# Fitting a helical minibinder to a YokE-like PH domain

An arginine, its long side chain tipped with positive charge, sits beside a lysine in a loop of a YokE-like PH domain-containing protein from Clostridia. That protein was the target for a 94-residue minibinder. Every structure and outcome here came from computation, and no affinity was measured.

Target sequence: MKDFELLIGEEIIKETGGDCWETPGSLKKQVPGKYIFTNRRIIFVGNGVIEKLRVKFEIPYSEIQSVTPYRVVFFSTGIFIQMKNGDSYRLSLRKRELYISMIRNYMEGTVQDGII

Starting binder: SILKEFAEIQEAAKDESVDGTKSTSKRLASLAKRILKNELPEDARKELGAVISEAEKAVKILTENEENIDEGVNLLFAAIIMTRWALYEIAKHN

Predicted complex (target, then binder):
Amino acid sequence: MKDFELLIGEEIIKETGGDCWETPGSLKKQVPGKYIFTNRRIIFVGNGVIEKLRVKFEIPYSEIQSVTPYRVVFFSTGIFIQMKNGDSYRLSLRKRELYISMIRNYMEGTVQDGII
Amino acid sequence: SILKEFAEIQEAAKDESVDGTKSTSKRLASLAKRILKNELPEDARKELGAVISEAEKAVKILTENEENIDEGVNLLFAAIIMTRWALYEIAKHN
Repeated sequence: MKDFELLIGEEIIKETGGDCWETPGSLKKQVPGKYIFTNRRIIFVGNGVIEKLRVKFEIPYSEIQSVTPYRVVFFSTGIFIQMKNGDSYRLSLRKRELYISMIRNYMEGTVQDGII
Repeated sequence: SILKEFAEIQEAAKDESVDGTKSTSKRLASLAKRILKNELPEDARKELGAVISEAEKAVKILTENEENIDEGVNLLFAAIIMTRWALYEIAKHN
């Protein structure tokens, strides 16, 4: 079964391992998986062997309000994505400044300097 | 104790060097194998099997080529997360 299908004109740009958190400071556990960055969206696919860890979501760049670094208890890899609709996502990715820059570039600007 | 050793492993994983990642992965695989000698809930058993697989793969790819460090660290981090889930399942049933 396919994890996702590409849209017309959509290309995969980067794939990398990482994880996500449901809420900051929560007792809820992080979910390990793979991030797939396309020219249209970020896709996360959980890679756990039990159903609780088979989380999937996608984040279209056009729906993102802001992208900022945040502190994760064990690792300095946190990326906070605030959506225009009020939802948020907490990603954990090594070398987060590169991914923050990449996301900002796709969010409707041609180039954005600065990693917060 | 298992919890103390796991806490030490999580702290050691902050050292993302090749040698550090290999050493920590070996330590985590060994801990997971030790836990598996007990009677466990099925979900915990499955997660610990995945922990061993991921951690041993991290050691293998870093032994083969130190340029694999990014993938190796990602494998170790996934194994740590899976270990947390396994320990949660064990605590819930004990």

Each variant was made by editing the parent sequence, the best binder up to that point, and was compared with it.

## Charged positions on helices 3 and 4

The sequence containing D43M was predicted to bind the target more loosely. The edit replaced an acid on helix 3 with a flexible hydrophobic side chain. Neither the starting binder nor this variant could be placed reliably on the target, so no contact explained the loss.

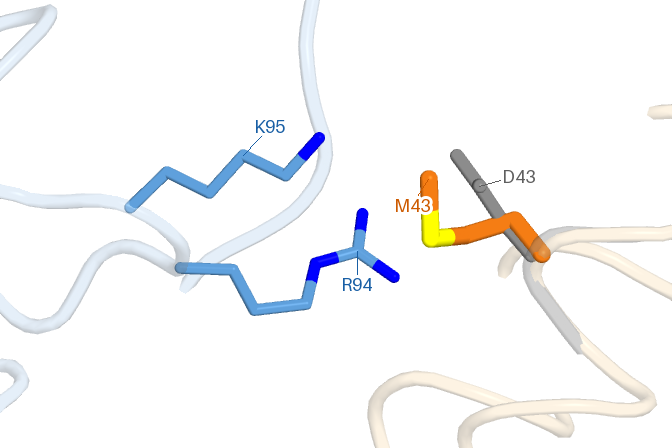
D43M near target R94 and K95, with the old binder laid onto the new pose, the old side chain in gray, the new one in orange and target residues in blue. Dashes in these pictures mark polar contacts in a single prediction; the description keeps to bonds found in a majority of the models.

The complex between the target and the D43L variant was modelled as less tight than that of the parent sequence. Branched leucine left the binding mode as uncertain as methionine had, and aspartate stayed.

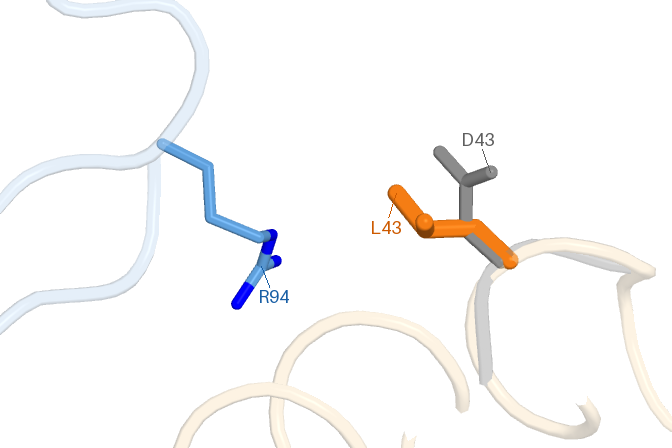
D43L near target R94, with the old binder superimposed on the new pose.

For R84E, predicted affinity was compromised. This edit reversed a charge on helix 4, but without a dependable pose before or after, the cause remained unclear.

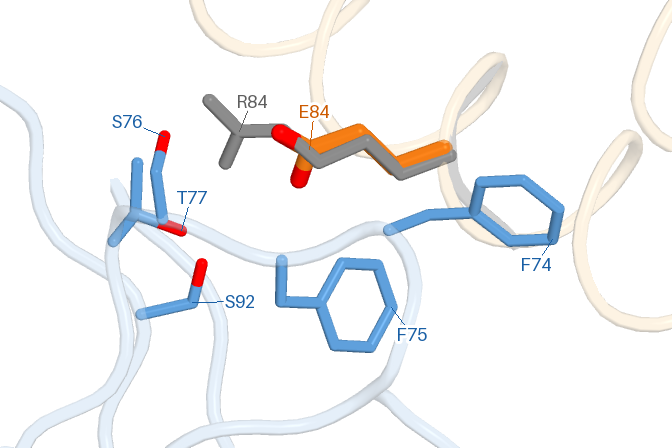
R84E near target F74, F75, T77 and S92, with the old binder laid onto the new pose.

The sequence carrying E47K was expected to hold the target more loosely. This reversal ran the other way, from negative to positive on helix 3, and likewise gave no trustworthy contacts to interpret.

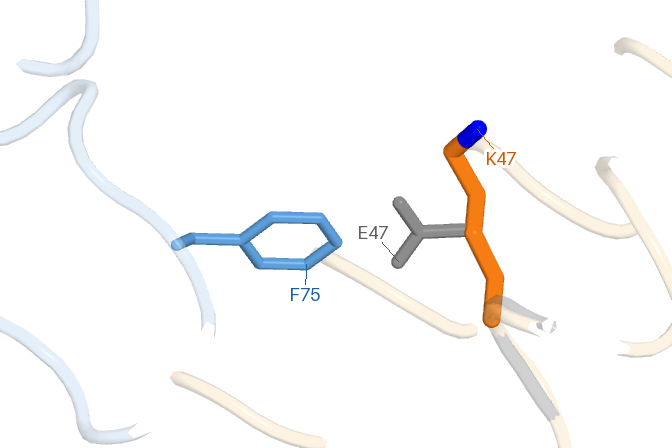
E47K near target F75, with the old binder superimposed on the new pose.

## Side-chain size and polarity along the helices

The K46T variant formed a weaker predicted complex than the parent sequence. Threonine is shorter than lysine and less comfortable in a helix, which may have mattered, though the placement remained unresolved.

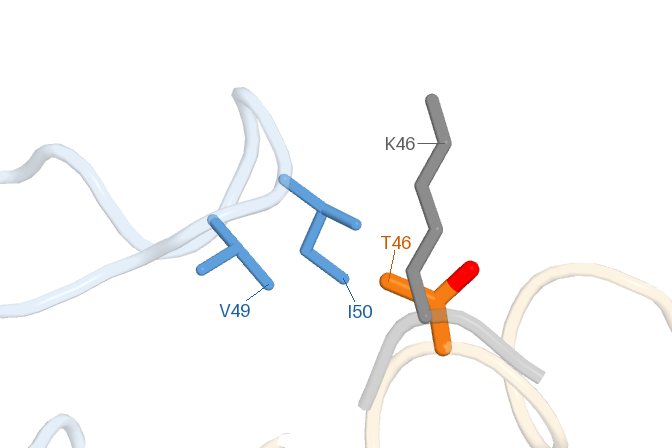
K46T with target V49 and I50.

With A78L, computed affinity fell. Enlarging this small helix 4 side chain did not settle the binder onto the target, and the starting design remained the parent sequence.

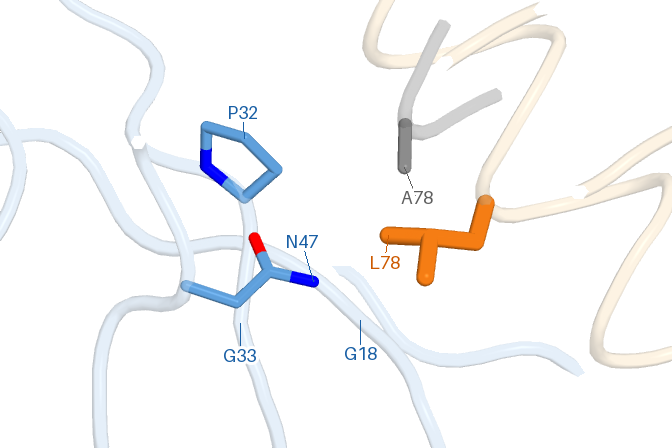
A78L with target G18, P32, G33 and N47.

The sequence containing F77H was predicted to bind more tightly and became the parent sequence. The binder now had a credible pose, yet its new histidine on helix 4 made no consistent contact with the target. A more polar side chain may have suited this position better than phenylalanine, but the contacts did not explain the gain.

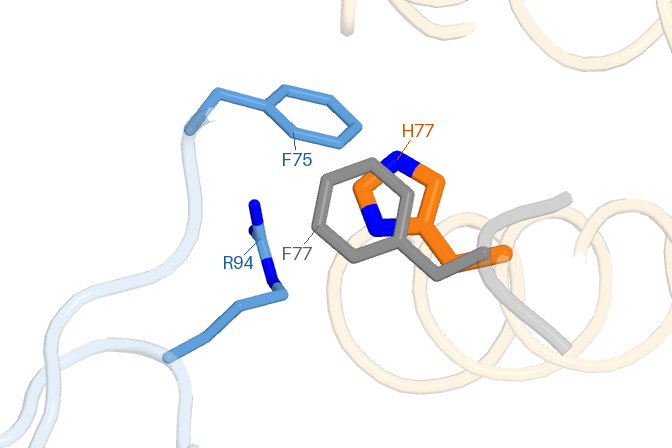
F77H with target F75 and R94.

## Where helix 4 meets the target

The complex with the H77M and A78I variant was modelled as far less tight than that of the parent sequence. Binder A78 had grazed P32 on a target strand, and after the edits the pose became unreliable. Isoleucine may have crowded that spot, though its effect could not be separated from methionine's.

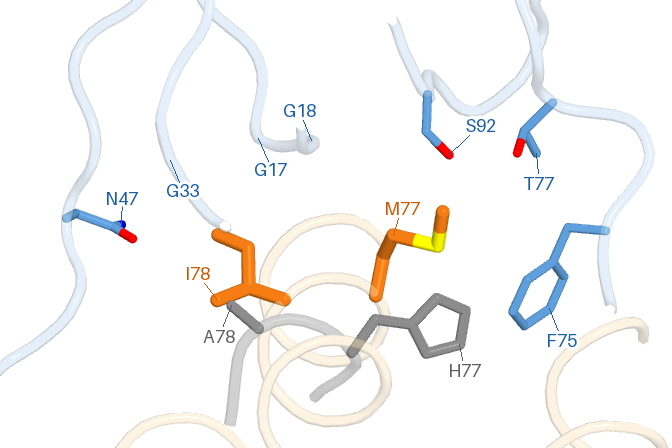
H77M and A78I with target G17, G18, G33, N47, F75, T77 and S92.

For R84N, predicted affinity was severely compromised. Binder R84 had formed a hydrogen bond to target Q30, whereas the variant had no well-defined placement. Asparagine can also form hydrogen bonds, but probably lacked the reach.

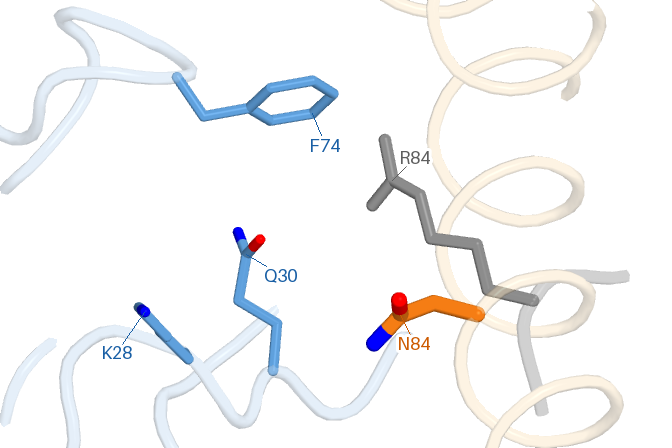
R84N with target K28, Q30 and F74.

The sequence containing A78L, this time alongside binder H77, was predicted to bind far more loosely. Alanine's light contact with target P32 gave way to an uncertain pose. Every variant that enlarged position 78 had fared worse, suggesting little room between the helix and the target.

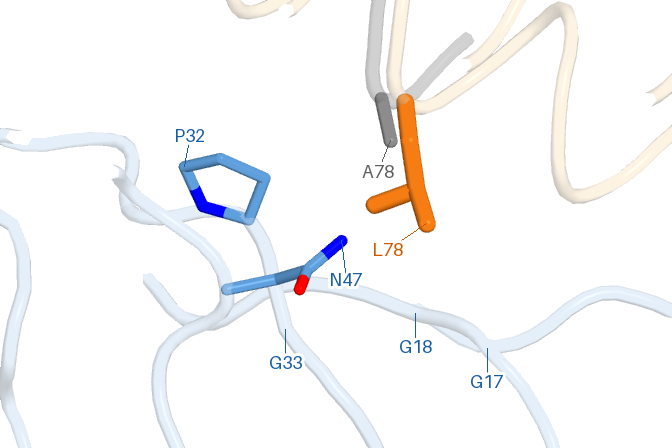
A78L with target G17, G18, P32, G33 and N47.

The D70E variant made a much weaker computed complex than the parent sequence. Binder D70 had formed salt bridges with target R94 and K95 while resting against that lysine. Glutamate kept the charge but added a methylene group, and the binder lost its defined position. This basic loop therefore seemed sensitive to exactly where the acid sat.

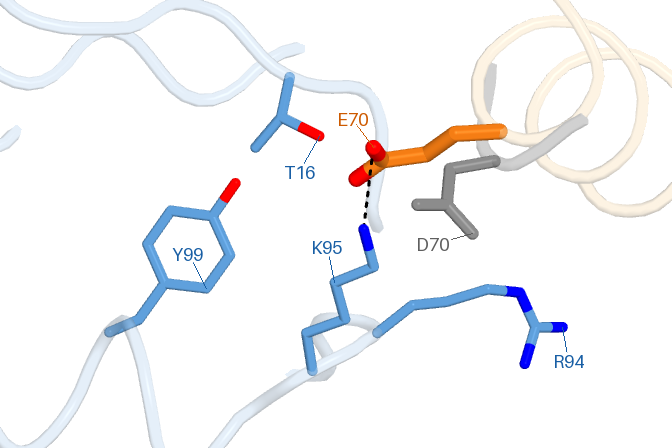
D70E with target T16, R94, K95 and Y99.

## Around the target's hydrophobic loop

With A50P and E89D together, predicted affinity dropped sharply. Binder A50 had brushed target V49, and binder E89 had lightly met target I50 and K52. The variant could not be placed with confidence. Proline may have disrupted helix 3, since it cannot donate a backbone hydrogen bond, but the shorter acid could also have contributed.

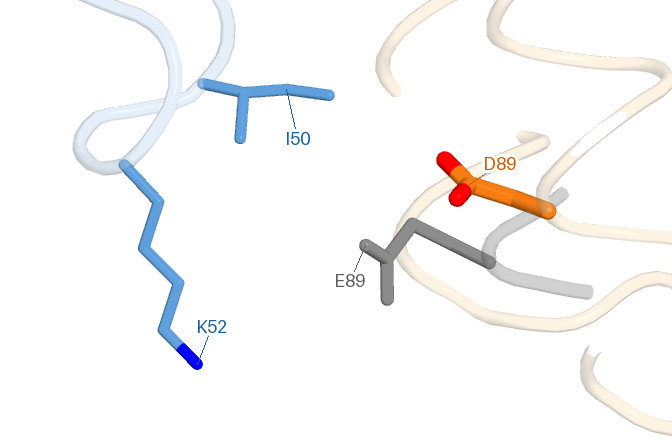
E89D with target I50 and K52.

The sequence carrying K46I was expected to bind more loosely. Binder K46 had leaned on target V49, and with isoleucine the pose became doubtful. A hydrophobic neighbour might seem a natural match for valine, but lysine already offers a long, flexible hydrocarbon stem. Isoleucine, like threonine earlier, branches near the backbone and perhaps could not reproduce that shape.

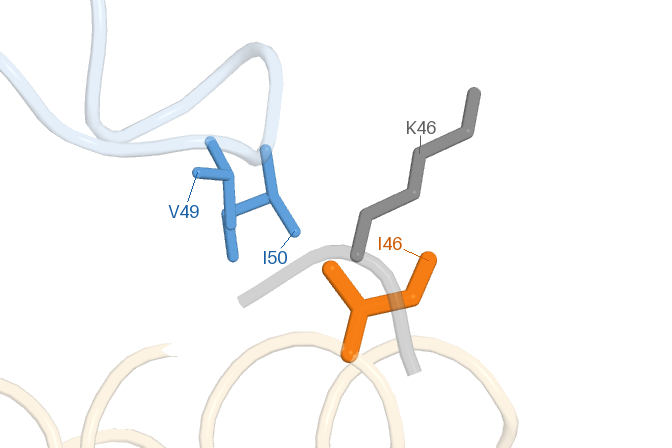
K46I with target V49 and I50.

## Helix 4 and the target's basic loop

The complex with the H77R and M82L variant was predicted to be tighter than that of the parent sequence, and both edits were carried forward. Where histidine had lacked a steady partner, binder R77 lay against target R94. Arginines can stack their flat ends despite sharing a charge, which may have helped. Binder L82 kept methionine's contact with target P32 but gave up the one with target N47.

Contacts shifted elsewhere too. Binder K46 met target I50, binder D70 gained a backbone hydrogen bond with target R94, and binder E47 lost its hydrogen bond to the backbone of target V49. Neither edit was tried alone, so the gain belonged to the pair.

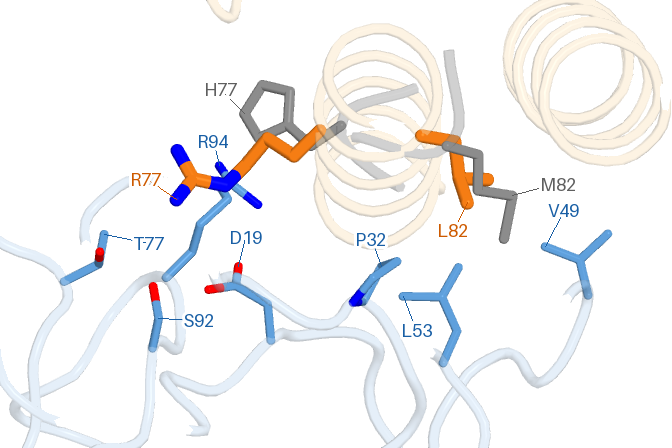
H77R and M82L with target D19, P32, V49, L53, T77, S92 and R94.

For D70I, computed affinity was heavily compromised. Aspartate had supplied salt bridges to target R94 and K95 as well as the backbone hydrogen bond, and no reliable pose survived its replacement. Isoleucine presumably offered those positive charges no suitable partner.

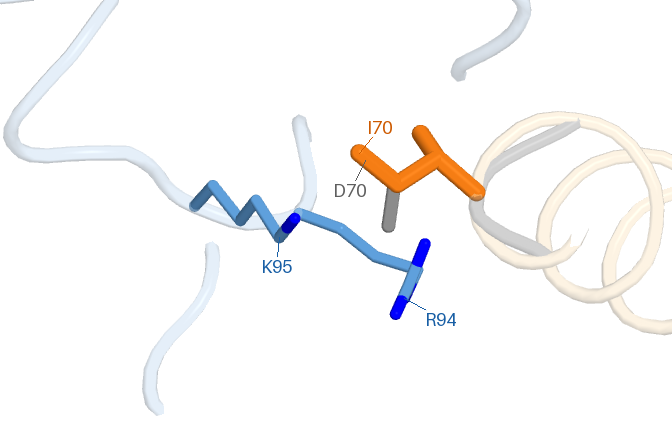
D70I near target R94 and K95, with the variant laid onto the earlier design's pose.

The sequence containing D70N was predicted to bind more loosely, so aspartate stayed. Asparagine, similar in size but neutral, made a hydrogen bond to target R94 and lost the salt bridges. Read alongside glutamate and isoleucine, this suggested that a short polar side chain could preserve the pose, while the charge added further attraction.

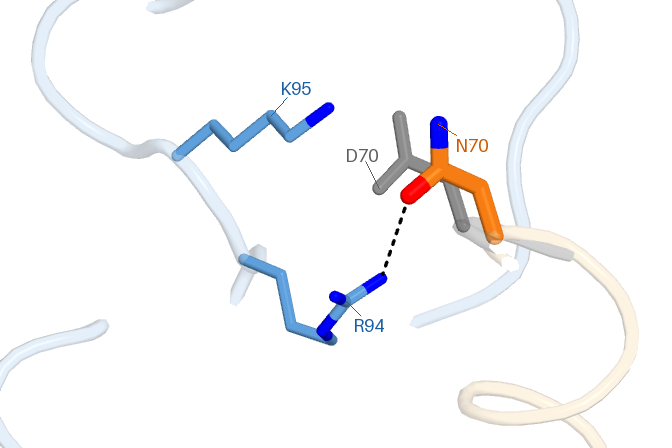
D70N with target R94 and K95.

## Helix 3 opposite target V49 and I50

The E47L variant formed a far tighter predicted complex than the parent sequence, and the edit was kept. Glutamate had rested against target I50, whereas leucine nestled against both V49 and I50 of the target. Covering these greasy side chains with a nonpolar partner probably improved packing and avoided the cost of drawing a charge away from water. The earlier loss with lysine was compatible with that reading, although it arose in a different parent sequence.

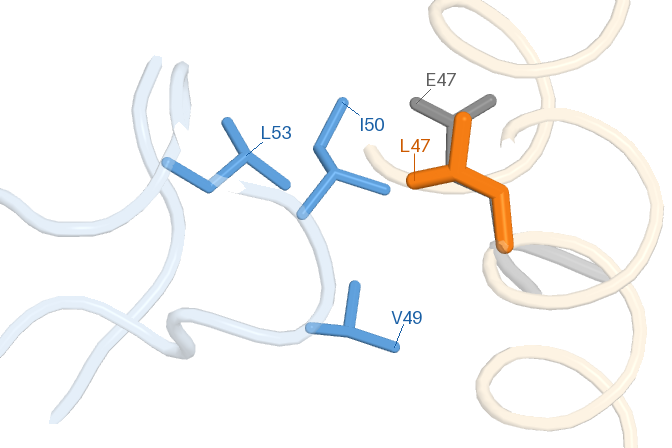
E47L with target V49, I50 and L53.

## The interface as a whole

The best design overall carried E47L, F77R and M82L relative to the start. It ranked far above the starting binder in predicted binding, and its interface was modelled with confidence.

Final binder: SILKEFAEIQEAAKDESVDGTKSTSKRLASLAKRILKNELPEDARKLLGAVISEAEKAVKILTENEENIDEGVNLLRAAIILTRWALYEIAKHN

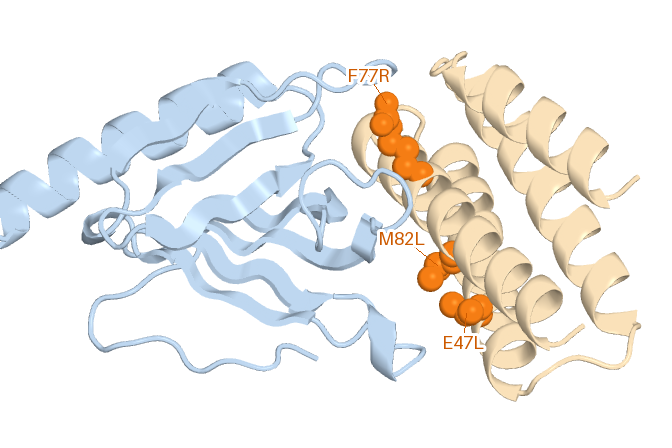
The whole final complex, with the target in pale blue, the binder in pale orange and side chains that differ from the start as orange spheres.

On helix 3, the predictions favored a hydrophobic side chain, leucine, at position 47 to cover target V49 and I50. Binder D43, K46 and A50 lay against the same loop and fared best unchanged.

On helix 4, they favored a short acid at position 70 for target R94 and K95, a small alanine at 78, and a long arginine at 84 reaching target Q30. Arginine at 77 and leucine at 82 were favored as a pair. Other modelled contacts went untested by any edit: binder I81 lay across target D19, Q30 and P32, binder W85 met target K52 and L53, binder N74 hydrogen-bonded to target T16, and binder E16 formed a salt bridge with target R94.

The predictions argued against lengthening or neutralizing the acid at binder position 70, adding bulk at 78, shortening 46 or 84, and combining proline at 50 with aspartate at 89. Above all, they favored a precisely placed negative charge beside the target's basic loop, and a nonpolar side chain in place of a charge at binder position 47, facing its hydrophobic loop.